# Side-chain swaps in a minibinder against ZapA

The target is cell division protein ZapA from Alphaproteobacteria.

Target sequence: MANVIVKFNKQEYHLACQDGEGDRLAKLAEYVNSKAGQIAKAMGSVSDIRLLLMTAILLADELDEARDGKPMAEKSTQDNVDSLEKTIAHTIKRIEDITRQVEAEG

Starting binder, the first baseline: STPKERAIRNIAELDETLGSSIENVGAVKQGAETEGDKKLLRQAQHSIRLLMILLNKHERLIDKALAKYPTAELRYAKRLVQKFKAEVRAMQ

All structures and outcomes here are computed predictions, not laboratory measurements.

## Along the binder's first two helices and nearby loops

What happens to predicted binding with V28->A and H58->D, where binder V28 touches target V81 and binder H58 touches target I95?

It drops sharply, and the mutant has no reliable placement on ZapA. Alanine may cover V81 poorly, and aspartate may put a charge against nonpolar I95, but the effects cannot be separated.

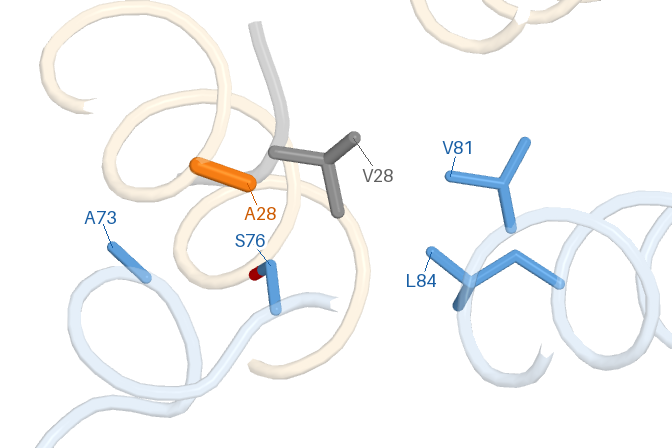
V28->A near target V81 and L84, with the old side chain gray, the new one orange and target residues blue. Each close-up shows one of several predicted models, with close polar atoms joined by dashes; the description keeps to bonds found in a majority of the models.

How would modelled binding shift with L14->V and D37->V, given that binder L14 lies against target R94, I95 and I98, while loop residue D37 has no lasting contact?

It would likely weaken greatly. No dependable complex emerges, perhaps because valine has a shorter reach than leucine and suits helices less well.

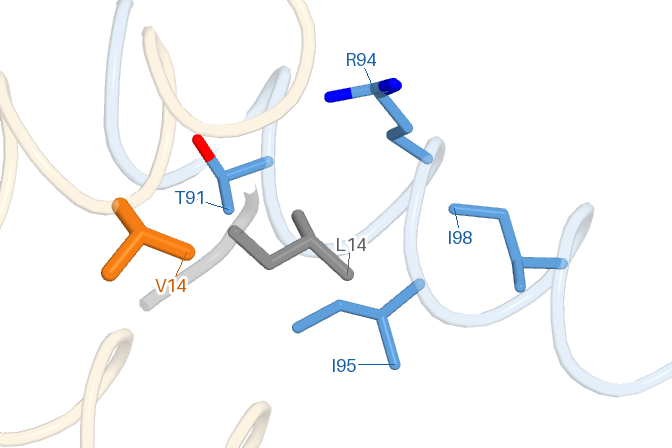
L14->V beside target R94, I95 and I98.

Binder N10 rests on target I98, and binder Y69 grazes target E105 and G106. Is the mutant with N10->T and Y69->L predicted to outdo the baseline?

No, it ranks far lower. Its position is uncertain, so contacts cannot explain the loss.

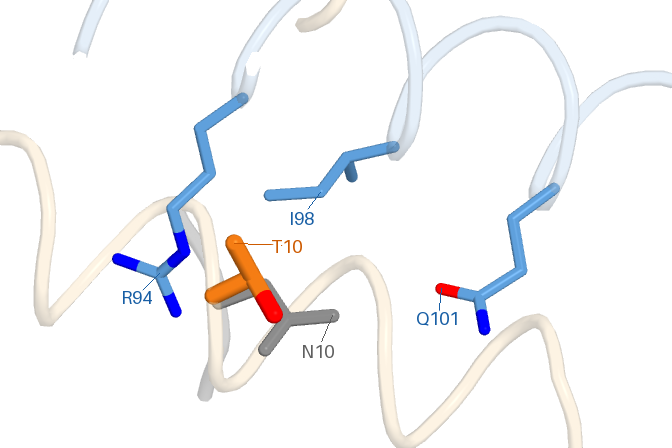
N10->T near target R94, I98 and Q101.

Which way does computed binding move with K39->N, at a binder position with no regular target partner?

It stays about flat. Asparagine finds no partner either, which probably explains the indifference, and the baseline keeps K39.

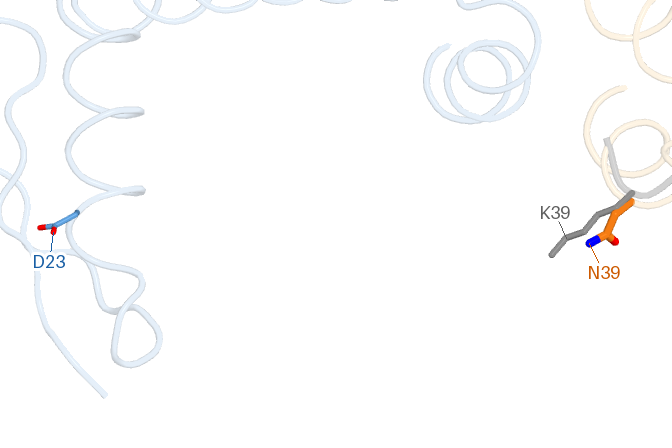
K39->N shown with target D23.

Binder L54 sits among target I88, T91, I92 and I95, and binder H58 also meets I95. Do L54->A and H58->L improve predicted binding?

No, it declines steeply, leaving no trustworthy pose. Reshaping two neighbors at once may disturb the fit on this nonpolar patch, though neither swap can be blamed alone.

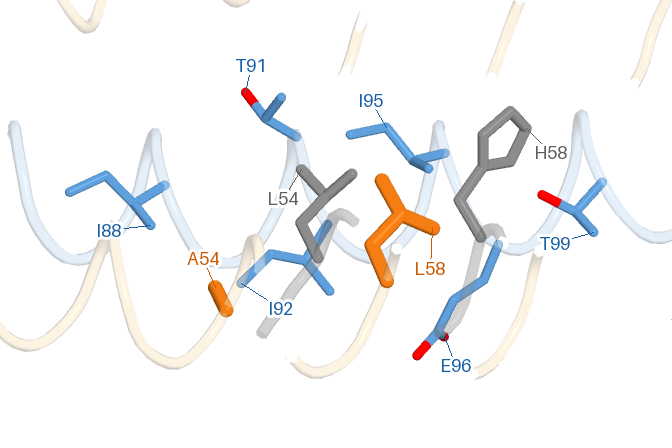
L54->A and H58->L facing target I88, T91, I92 and I95.

Is the binder expected to hold less or more tightly with P3->K, where proline touches target E105, and D37->E, in a loop without steady contact?

Much less tightly. Lysine might seem a natural partner for E105, but the modelled complex is too uncertain to show a pairing or explain the decline.

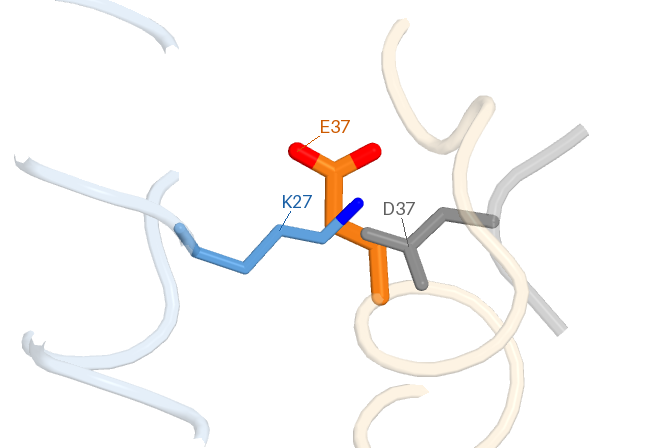
D37->E shown with target K27.

What becomes of predicted binding when L14->V, at the contact with target R94, I95 and I98, joins A27->R, where alanine only brushes target M72?

It falls a long way, with no settled placement. Both mutants carrying V14 fare badly, which suggests that leucine matters here without proving it.

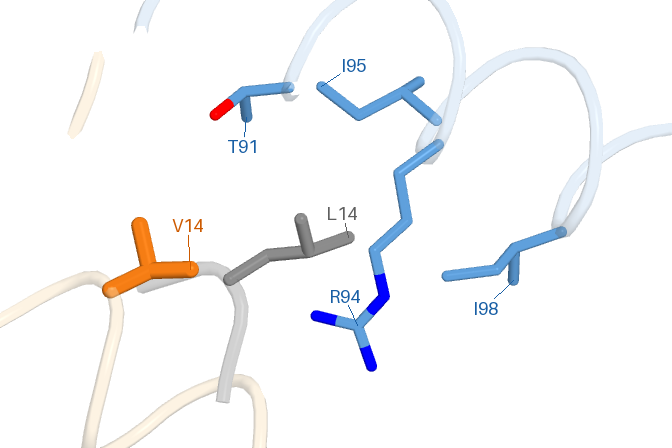
L14->V among target T91, R94, I95 and I98.

Binder A27 lightly touches target M72, as binder L50 does target I88 and I92. How would A27->E and L50->V shift modelled binding?

It would probably weaken severely. No clear docking arrangement remains, and such faint original contacts do not account for the loss.

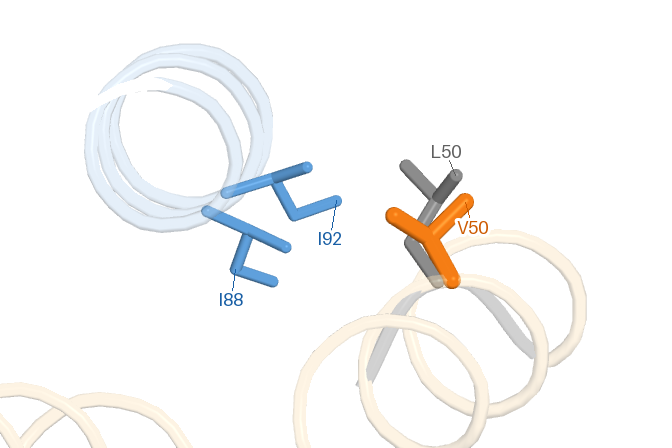
L50->V near target I88 and I92.

Binder V28 touches target V81, while binder K64 lies against target T99 and forms a salt bridge with E103. Do V28->R and K64->Y make a better predicted binder?

No, a far poorer one that cannot be placed reliably. A long, charged arginine may suit V81 badly, and tyrosine cannot keep the salt bridge, but either cause is conjecture.

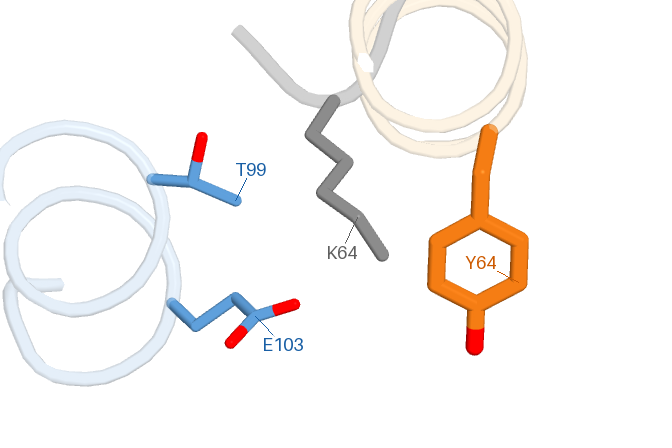
K64->Y beside target T99 and E103.

In which direction do N10->E and H58->L send computed binding, given that the old residues touch target I98 and I95 respectively?

Steeply downward, with no convincing complex. Charge beside I98 could be costly, and H58->L has now appeared in two poor mutants, though never alone. The starting design remains the baseline.

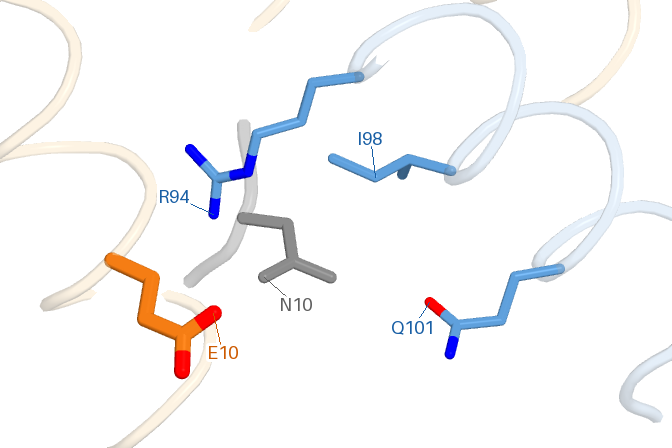
N10->E near target R94, I98 and Q101.

## The ends and middle of the target helix

Binder G31 has no stable contact, and binder K64 meets target T99 and E103. Does predicted binding improve with G31->Q and K64->I?

Yes, and this mutant becomes the baseline. Q31 forms a hydrogen bond with target T77, while I64 rests against E103 without a salt bridge. Glutamine may both anchor this end and steady the helix better than glycine, but the gain belongs to the pair.

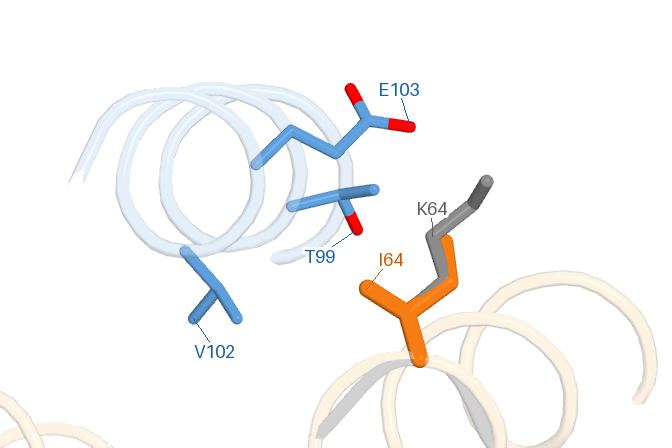
K64->I beside target T99, V102 and E103.

Is binding expected to be looser or tighter with L54->A alone, which trims the leucine touching target I88, T91, I92 and I95?

Tighter, and the swap is carried forward. A54 keeps only the I92 contact, but binder L18 now reaches target T91 and binder I53 reaches I92. The smaller side chain may let the helices settle together. Its earlier poor showing came with H58->L and a different baseline.

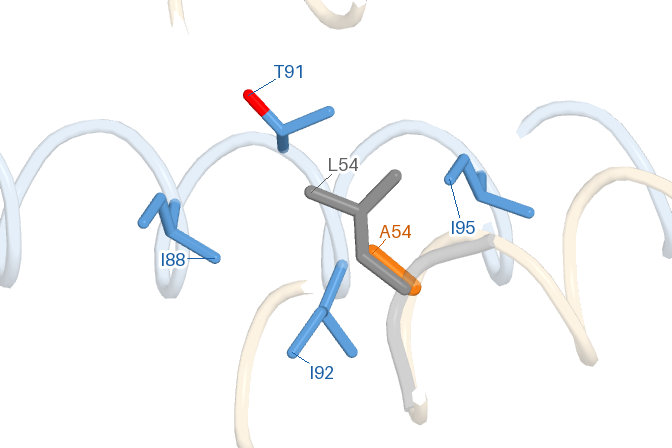
L54->A opposite target I88, T91, I92 and I95.

What happens to modelled binding with H58->F and A65->L, where histidine touches target I95 and alanine skims target V102?

It stays about the same, so neither swap is kept. F58 holds I95 and L65 meets V102, but binder P3, L14 and L61 lose contact with target E105, I98 and I95 respectively. Gains and losses may cancel.

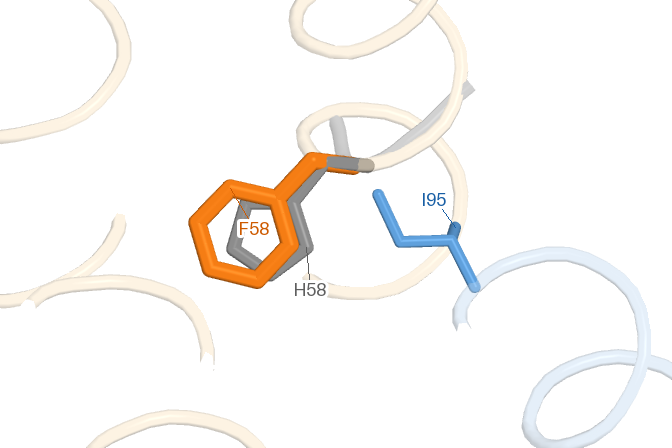
H58->F against target I95.

Binder L61 nestles among target I95, I98, T99 and V102, and binder I64 touches target E103. How would predicted binding respond to L61->Q and I64->V?

It would likely weaken greatly, so the baseline stands. Q61 retains only I95, V64 moves to V102, and binder L14 loses target I98. A polar amide in this greasy patch is a plausible cause, although the valine may contribute.

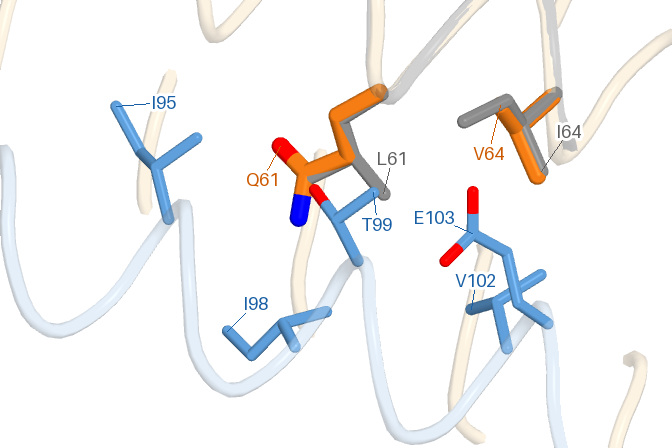
L61->Q and I64->V with target I95, I98, T99, V102 and E103.

In the baseline, binder N24 touches target L84, and binder S47 only grazes target E85 and I88. Is the mutant with N24->Q and S47->L the better predicted binder?

Yes, and both swaps join the baseline. Q24 stays on L84, and L47 lies against L84 and E85. Binder Q43 and H46 gain hydrogen bonds to target Q78 and E85 respectively, while binder V28 and L40 leave V81 and binder L50 leaves I88. Leucine probably covers L84 better than serine can, though its share is not isolated.

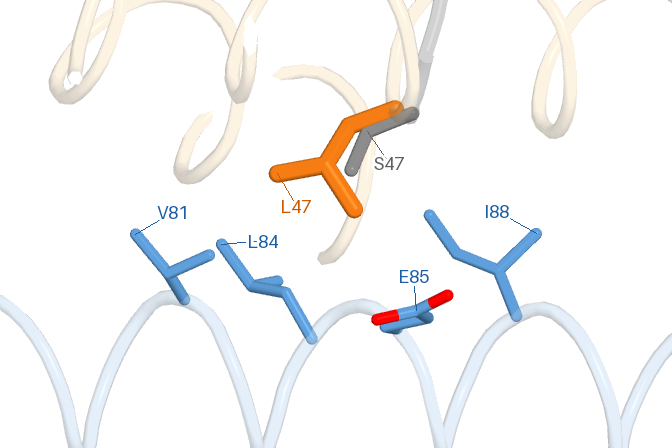
S47->L among target V81, L84, E85 and I88.

## The target's C-terminal stretch

Binder K68 rests on target V102 and hydrogen-bonds to the backbone of V102, E103 and E105. Where does K68->R take computed binding?

It stays roughly level, and lysine is retained. Arginine keeps only the backbone bond to V102 and touches target G106, while binder L61 loses V102. Either positive side chain may serve at this helix end.

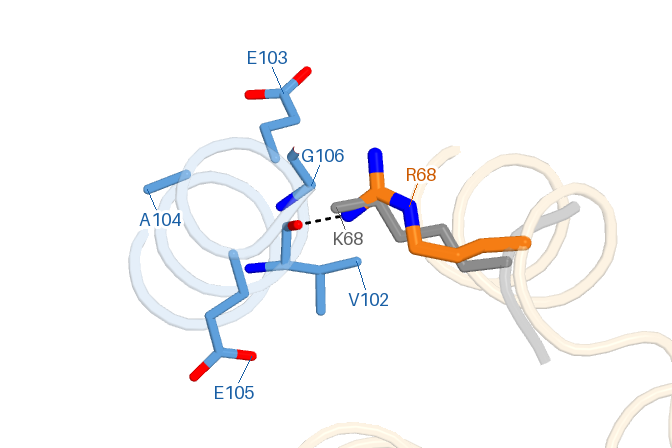
K68->R beside target V102 through G106.

Does predicted binding improve when K68->R, at that same backbone contact, comes with G26->A, where glycine has no consistent target partner?

No, it is on a par, and neither is adopted. R68 again bonds to V102 and touches G106. A26 makes no steady contact, so it seems to add little.

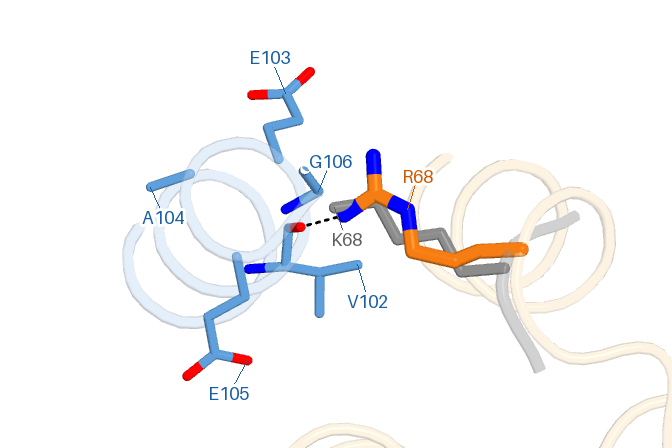
K68->R in the double mutant, near target V102, E103, E105 and G106.

Binder K57 lies along target I92 and forms a salt bridge with E96. Is the K57->V mutant expected to bind less or more strongly than the baseline?

About equally, so K57 stays. Valine touches target I95 instead, and binder V25 loses target L84. New nonpolar contact may offset the missing salt bridge.

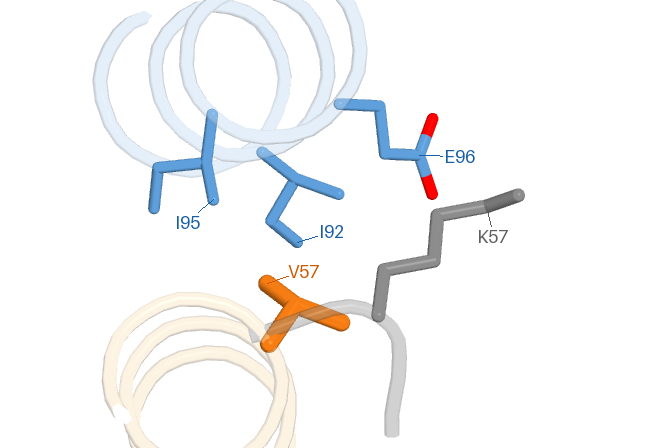
K57->V near target I92, I95 and E96.

## The whole interface

The best design carries N24->Q, G31->Q, S47->L, L54->A and K64->I, and its predicted binding is far better than that of the start.

Its sequence: STPKERAIRNIAELDETLGSSIEQVGAVKQQAETEGDKKLLRQAQHLIRLLMIALNKHERLIDIALAKYPTAELRYAKRLVQKFKAEVRAMQ

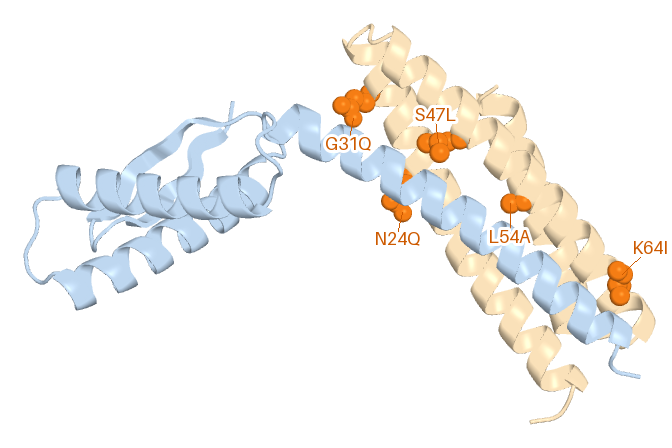
The final complex, with the target pale blue, the binder pale orange and side chains that differ from the start as orange spheres.

What does ZapA want from a binder?

The predictions favor nonpolar cover along target L84, I88, I92, I95, I98 and V102, supplied largely by binder leucines 14, 47, 51 and 61. Bigger is not always better: alanine is preferred at binder position 54, apparently because it lets neighbors reach the target.

Around that core, the favored design uses polar side chains. Binder Q31, Q43 and H46 hydrogen-bond to target T77, Q78 and E85, and binder R6, E13 and R60 pair with target E105, R94 and E103. Binder position 68 accepts lysine or arginine, and position 57 can do without its salt bridge.

The predictions argue against shortening binder L14, making L61 polar, or placing charges against target V81, I95 and I98. These cautions all come from paired swaps, mostly on a starting design that easily loses its modelled pose, so each remains an inference.